The target is a sigma24-family specialized sigma subunit of DNA-directed RNA polymerase from Mucilaginibacter, and the binder is an 89-residue minibinder. Every structure here is modelled, and every effect on binding comes from computation rather than experiment.

Target sequence: MLADTDDGALLGLLHNKNTRREAFEQVLKKYQQKIYFFLRRTGLEHEVTDELVQDVFLKFWKLPNAEQESNSLIITLYRLSVARLKNSHPAGLQGLTQQEQIIVVLKTQEDFDFQEIAQIVAIPVNEVRSLFKTGIIKINDQL

Starting design: MSEEKSFEELVREKVRRYIGDPDDVIRMYLNPNSPGYREYWTELMLYMIDNLDDEDIAAFRRRQREGWRRLRREYPEAYEEARRAVRRR

This is the structural model for those sequences.
Amino acid sequence: MLADTDDGALLGLLHNKNTRREAFEQVLKKYQQKIYFFLRRTGLEHEVTDELVQDVFLKFWKLPNAEQESNSLIITLYRLSVARLKNSHPAGLQGLTQQEQIIVVLKTQEDFDFQEIAQIVAIPVNEVRSLFKTGIIKINDQL
Amino acid sequence: MSEEKSFEELVREKVRRYIGDPDDVIRMYLNPNSPGYREYWTELMLYMIDNLDDEDIAAFRRRQREGWRRLRREYPEAYEEARRAVRRR
């Protein structure tokens, strides 16, 4: 029943070596599908996506506690996901740059606000707003 | 002894437990919406953190890709059907 456990409680359990393995199992169960489908929505095929999701959670497992604590659990997982996307080199869809595509997906399909997106993509929030506007204009021009 | 189970061996173990059509096992493990996929994936991740360092993970990934290529050759219809099913999300 740890699936209903608050993310702050899960982070605390991750920082205790006696509970971290069980907490990690619950993180996997809670977030694996969410990260998987986020990556699919950016245009990746199943086999590439499955490997990248593994990489995201393996990287998360190895993060120092300070890096895990600097953001919420969900923000941290999405930051790692965006970092892995940059290495996979998918072109943006329909004339969007990769970064425009990521921001559009995060805003419209993952329901993050612009401050959260700025944390996820590691750029200032005003730049996030600008890239989002540009991405939406490009999508609308393709009616 | 069994510390270097190949991806094919892991899949074959699951096939043996599901006495039936191996194509059903392939469809289950390539479909991210199935409970079998989530359990398999979780077990795989826990196996990796318990048993493999970074070099071991790279080698395991190579064997994993090779195993999927072999299953694609041996069960092409089930493999392609499973790949198409994941595009529904």

The binder's helix 3 lays W41, M45, M48 and I49 across a largely hydrophobic patch formed by target F24, L28, V53, F57, L58 and W61. Helix 4 runs beside target E51, Q54 and D55, and helix 5 reaches target E45 and E47. The loop carrying binder P32 and N33 rests against target F37. Each round edits the best design so far, called the baseline.

## Round 1: M45F and L46K

Predicted affinity following M45F and L46K turns out lower. In helix 3, M45 packs on target L28, Q54, F57 and L58, and L46 on target R21 and E25. The variant has no reliable pose, so crowding by the rigid phenylalanine is only a guess. The baseline stays.

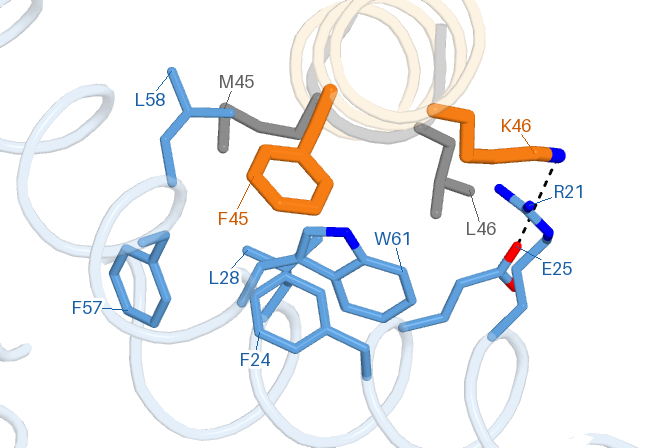
M45F and L46K near target F24, L28 and F57, with old side chains gray, new ones orange and target residues blue. The close-ups each come from a single predicted structure, whose polar contacts are dashed; the text counts only contacts that most of the models share.

## Round 2: W41F and H61 in place of R61

Set against the baseline, the W41F and R61H variant shows superior predicted binding. The smaller F41 keeps target Q32, V53 and Q54 but gives up L28, F57 and the hydrogen bond to D50. In helix 4, H61 loses the salt bridges to target E51 and D55 while still hydrogen bonding to Q54. Binder T42, M45 and Q64 gain contacts, so smaller side chains may let the helices settle better. Both edits carry forward.

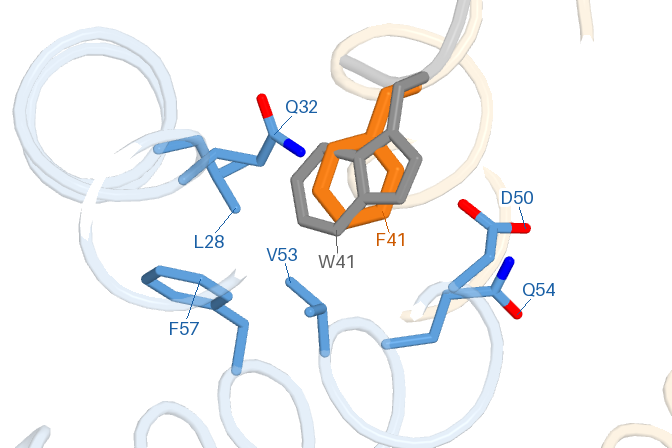
W41F among target Q32, V53, Q54 and F57.

## Round 3: F60V and H61R

The model suggests that F60V with H61R loosens binding. R61 regains its salt bridges to target E51 and D55, but binder Q64 loses its hydrogen bond to target Q54. F60 only grazes Q54 and V60 makes no lasting contact, so the ring may matter more for supporting the binder's fold. Neither edit is kept.

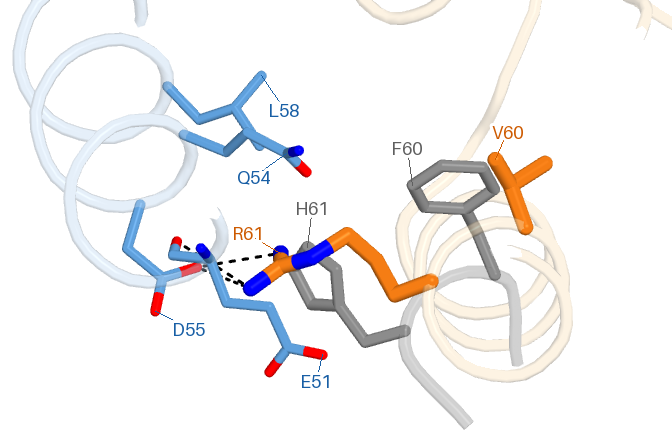
H61R and F60V near target E51, Q54 and D55.

## Round 4: M48R and Q64K

As I read the prediction, M48R with Q64K is a large loss for binding. R48 trades packing on target L58 for polar bonds to Q54 and D55. K64 leaves target Q54 for a salt bridge with D50, and binder H61 also loses its bond to Q54. The new charge pairs apparently cannot replace that packing and hydrogen bonding. The baseline stays.

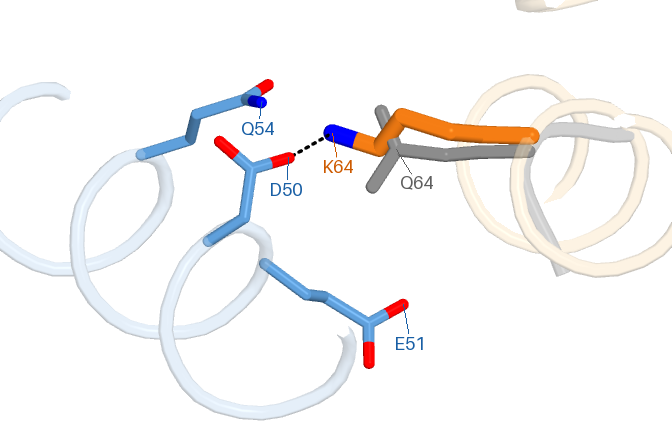
Q64K beside target D50, E51 and Q54.

## Round 5: M45L, L46F, D50E and H61R

With M45L, L46F, D50E and H61R in place, the binder is predicted to underperform the baseline. L45 loses target F57, while F46 moves from target E25 toward F24 and W61, and binder I49 loses F24. E50 keeps the salt bridge to target R21, and R61 adds one to D55. The bulky F46 may displace its neighbor, but no edit is isolated. All are dropped.

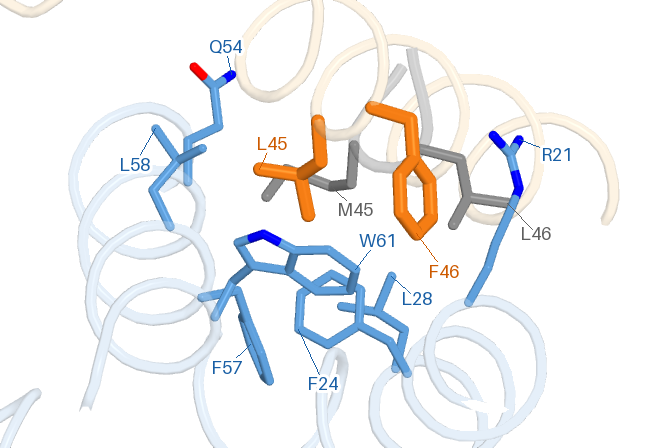
M45L and L46F near target F24, L28, F57 and W61.

## Round 6: N33S and Q64E

Swap in N33S and Q64E and the binder is expected to bind much like the baseline. In the loop, the shorter S33 keeps the hydrogen bond to target Q33 but no longer packs on F37. E64 loses the bond to target Q54. Neither lost contact seems essential, and the baseline stays.

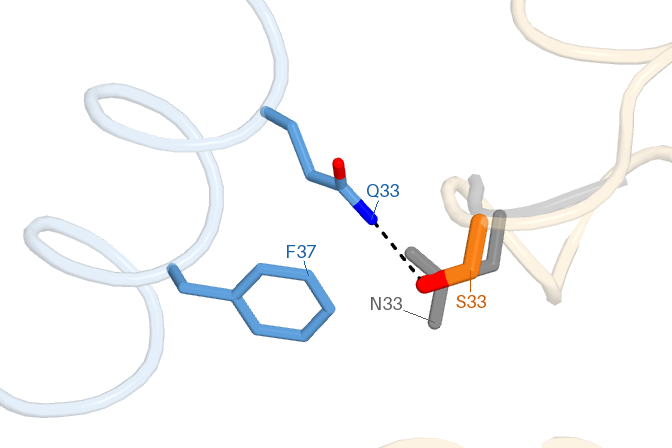
N33S beside target Q33 and F37.

## Round 7: M48N, I57D, F60T and H61R

Computed affinity following M48N, I57D, F60T and H61R turns out far lower. No dependable pose emerges. Binder M48 and I57 both cover target L58 in the baseline, so making them polar plausibly removes a hydrophobic seal, though the other edits may contribute. None is kept.

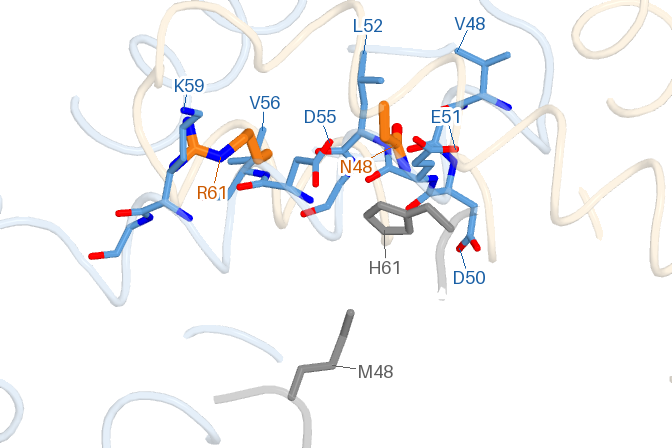
H61R and M48N, laid onto the earlier design's pose, near target E51, D55 and K59.

## Round 8: F41Y and L46I

Against the baseline, the F41Y and L46I variant has far inferior predicted binding. Y41 keeps its packing and adds a hydrogen bond to the backbone of target Q54. I46 holds target R21 and E25 and adds F24. These contacts do not explain the drop, and both edits are discarded.

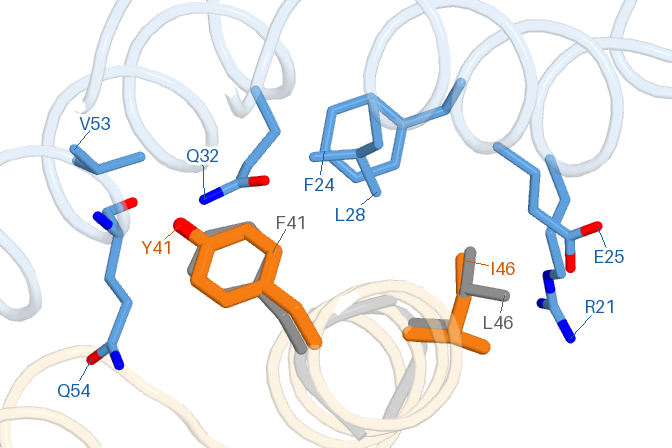
F41Y and L46I near target F24, E25, V53 and Q54.

## Round 9: F41M and L46Q

The modelling suggests that F41M with L46Q greatly loosens binding. The variant cannot be placed with confidence. It replaces the ring against target Q32, V53 and Q54 with a flexible chain, and the leucine against target R21 and E25 with an amide. Either change could weaken helix 3's packing. The baseline stays.

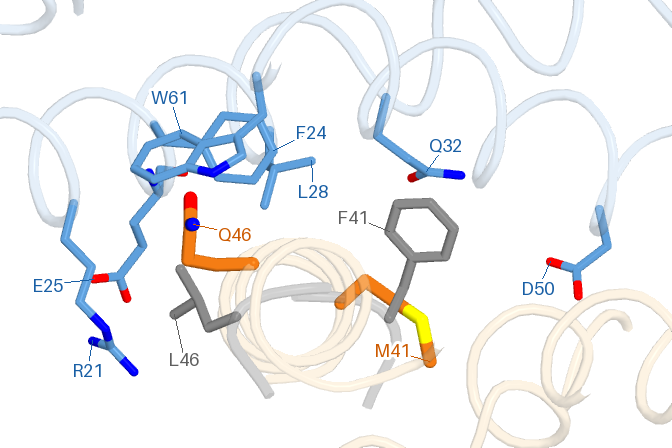
F41M and L46Q, laid onto the earlier design's pose, near target R21, E25 and Q32.

## Round 10: I49L and R87L

The way I see it, I49L with R87L is a predicted loss for binding. L49 keeps target F24 and W61 and adds L58. In helix 5, L87 packs on target R40, removing a repulsion but also the salt bridge to E45. That bridge or isoleucine's shape could be what is missed. Neither edit is kept.

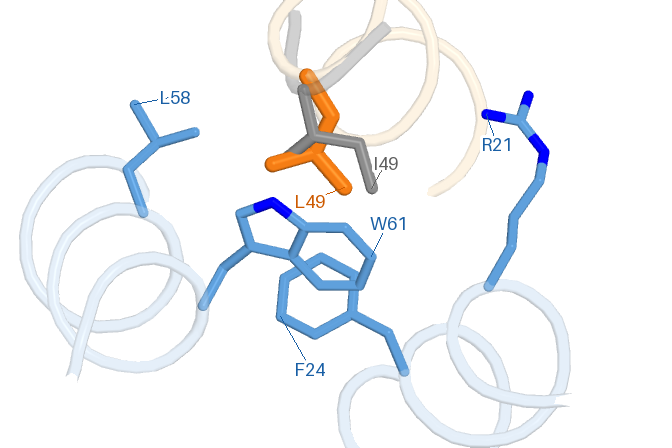
I49L among target F24, L58 and W61.

## Round 11: W68Y and R83E

With W68Y and R83E in place, the binder outperforms the baseline in the model. In helix 4, Y68 keeps tryptophan's packing on target H46 and E47 and adds hydrogen bonds to H46 and D50. In helix 5, E83 trades a salt bridge with target E45 for one with R40 and bonds to the H46 backbone, despite sitting near E47. Binder R72 takes over E45. The pair seems better matched to this polar edge, and both edits carry forward.

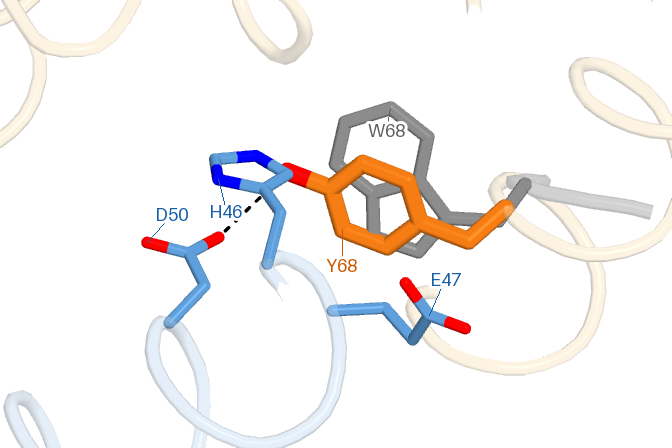
W68Y beside target H46, E47 and D50.

## Round 12: N33Q and E83Q

Swap in N33Q and E83Q and predicted binding ends up about the same. Binder Q33 packs on target F37 as asparagine does. Q83 replaces the salt bridge to target R40 with hydrogen bonds and removes the repulsion from E47, so a negative charge here looks optional. The baseline stays.

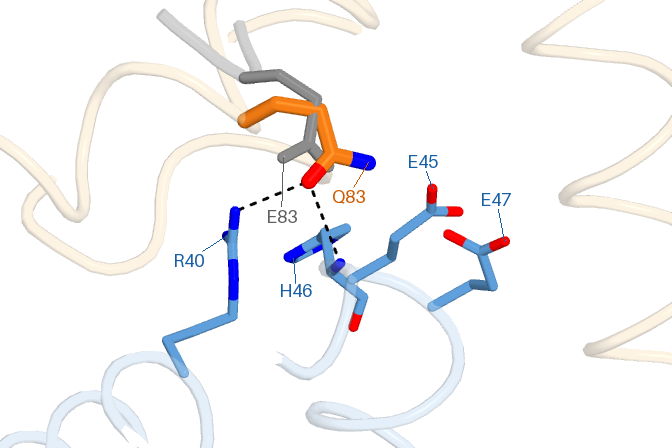
E83Q near target R40, H46 and E47.

## Round 13: Q64Y and Y68N

Predicted affinity following Q64Y and Y68N turns out lower. Y64 leaves target Q54 to pack on and hydrogen bond with D50. The short N68 touches only target E47, losing H46 and D50. A tyrosine at 64 apparently cannot stand in for the one at 68. Both edits are dropped.

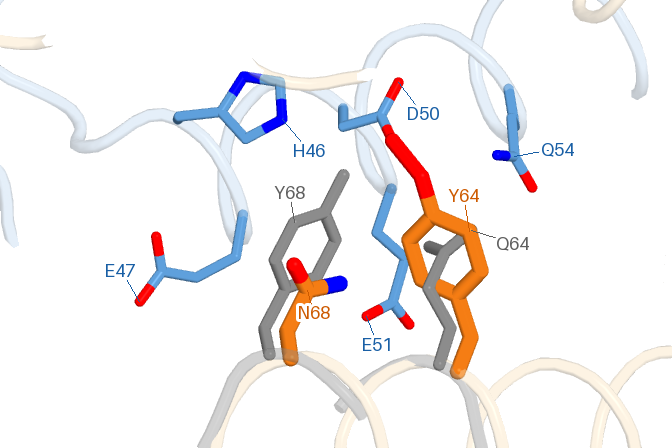
Y68N and Q64Y near target H46, E47, D50 and Q54.

## Round 14: Y37L, L44Q, H61R and R72E

Beside the baseline, the variant with Y37L, L44Q, H61R and R72E shows far inferior computed binding. L37 loses the hydrogen bond to target D50, while Q44 gains one to Q54 and R61 pairs with D55. E72 replaces salt bridges to target E45 and E47 with a like charge near E47. That reversal is my main suspect, though it is not isolated. None is kept.

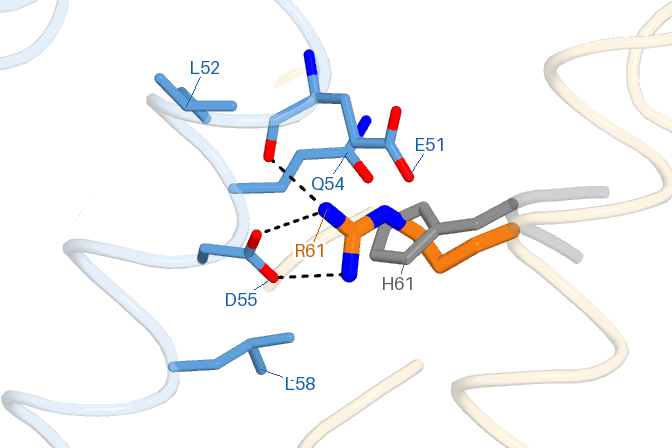
H61R beside target E51, Q54 and D55.

## Round 15: Y37F and I49L

The modelled complex suggests that Y37F with I49L loosens binding. Without a hydroxyl, binder F37 loses target D50 and packs on Q32. L49 again adds target L58. Either the missing hydrogen bond or leucine's different branching could be responsible. The baseline stays.

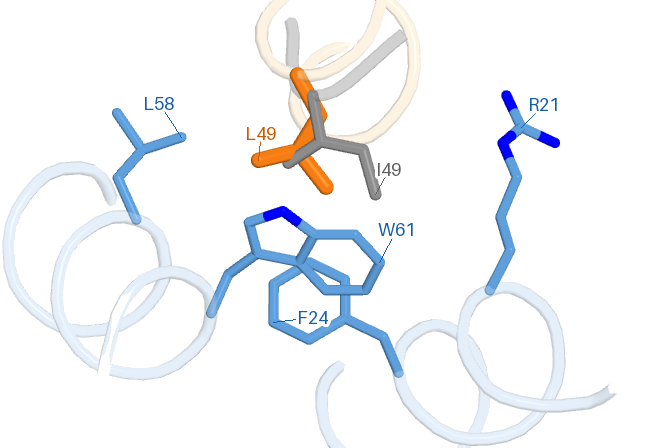
I49L near target F24, L58 and W61.

## Round 16: G20S, Y29L, N33D and M45I

To my eye, G20S, Y29L, N33D and M45I together are a predicted gain for binding. S20 makes no lasting target contact, and L29 keeps the backbone hydrogen bond to target H46. D33 adds a hydrogen bond to target Q33. I45 trades target F57 for F24, and binder R38 now engages target Q32. Helix 3 and the loop before it may sit more snugly, but the credit is shared. All four carry forward.

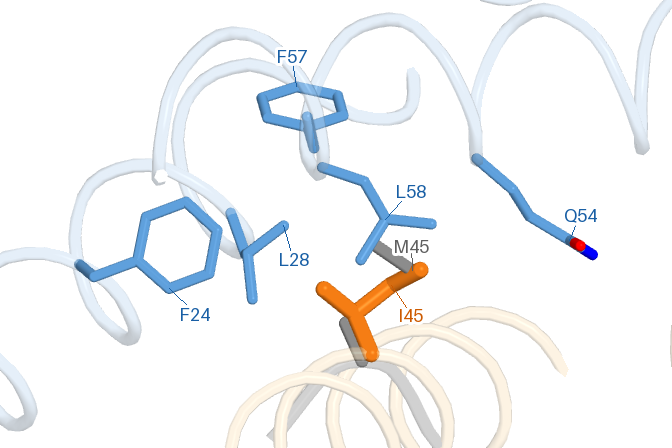
M45I among target F24, L28, F57 and L58.

## Round 17: L44K and V86N

With L44K and V86N in place, the binder is expected to underperform the baseline. Where L44 only brushes target Q54, K44 packs on it and pairs with D50. N86 gives up packing on target F37 and R40 for a hydrogen bond to Y36, and binder R38 loses target Q32. Polar gains again seem not to cover lost packing. Neither edit is kept.

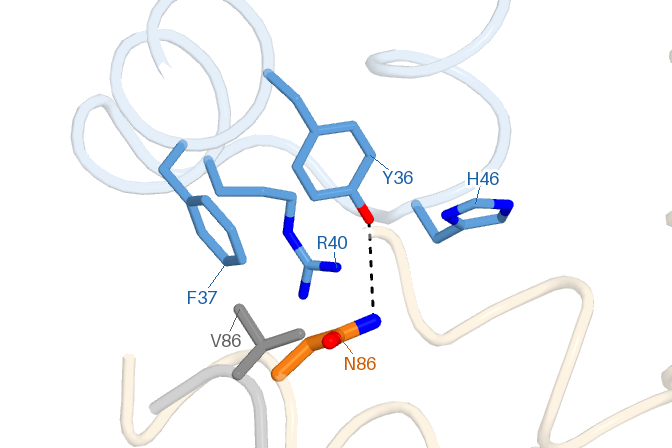
V86N near target Y36, F37 and R40.

## Round 18: I49N and Y68T

Swap in I49N and Y68T and the binder ends up far weaker in the prediction. N49 hydrogen bonds to target W61 but loses F24, bringing an amide into the hydrophobic patch. T68 reaches only target E47, losing H46 and D50. Both changes plausibly hurt, and the baseline stays.

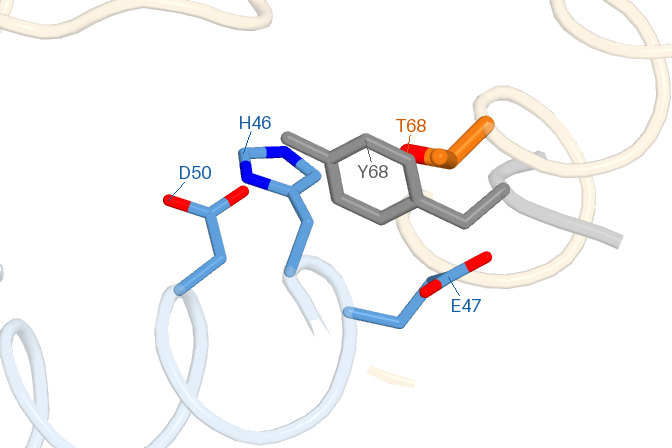
Y68T beside target H46, E47 and D50.

## Round 19: L30S and F41K

Modelled affinity following L30S and F41K turns out lower. Position 30, in helix 2, only skims the target with either residue. K41 abandons packing on target Q32, V53, Q54 and F57 for a salt bridge to D50, which is the likelier cost. Both edits are dropped.

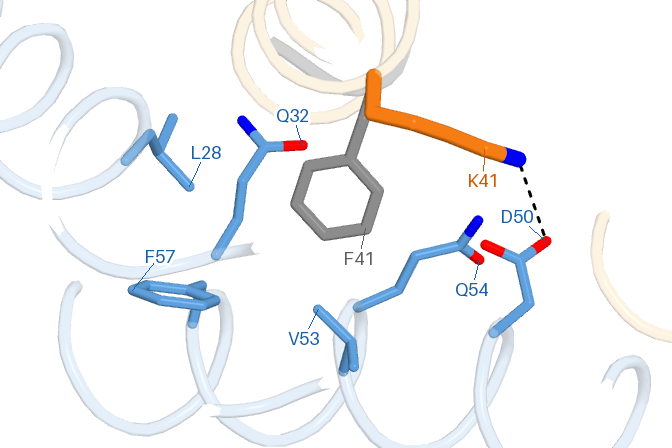
F41K near target D50, V53, Q54 and F57.

## The final design

The best design comes from round 16 and carries G20S, Y29L, N33D, W41F, M45I, R61H, W68Y and R83E. It has a confidently modelled interface and is predicted to bind far better than the start.

Final design: MSEEKSFEELVREKVRRYISDPDDVIRMLLNPDSPGYREYFTELILYMIDNLDDEDIAAFHRRQREGYRRLRREYPEAYEEAERAVRRR

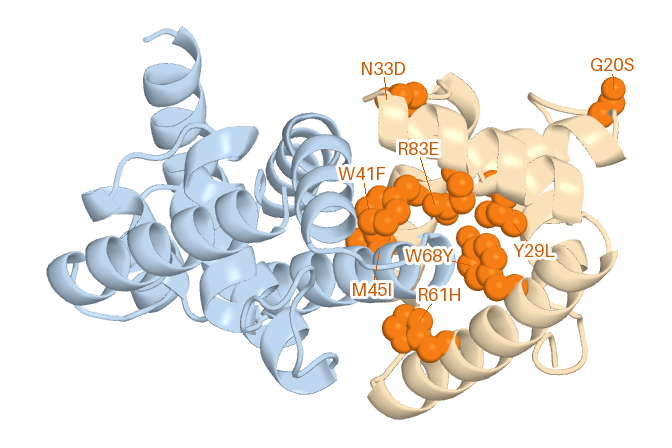
The final complex, with the target pale blue, the binder pale orange and side chains that differ from the start as orange spheres.

The predictions favor a hydrophobic face on helix 3, with phenylalanine at 41 and aliphatic side chains at 45, 46, 48 and 49. Together with binder I57, these cover target F24, L28, V53, F57, L58 and W61. Around that core they favor matched polar groups: tyrosines at 37 and 68 reaching target D50, histidine at 61 on target Q54, and arginine at 72 facing target E45 and E47. Valine at 86 suits target F37, while binder positions 33 and 83 accept more than one polar residue.

They disfavor trading hydrophobic packing for salt bridges or hydrogen bonds, shortening the side chain at 68, and putting an acid at 72. Even conservative swaps at 41, 46 and 49 appear in weaker predicted binders, as does every return to arginine at 61. Because edits always came in groups, each single-position preference remains an inference.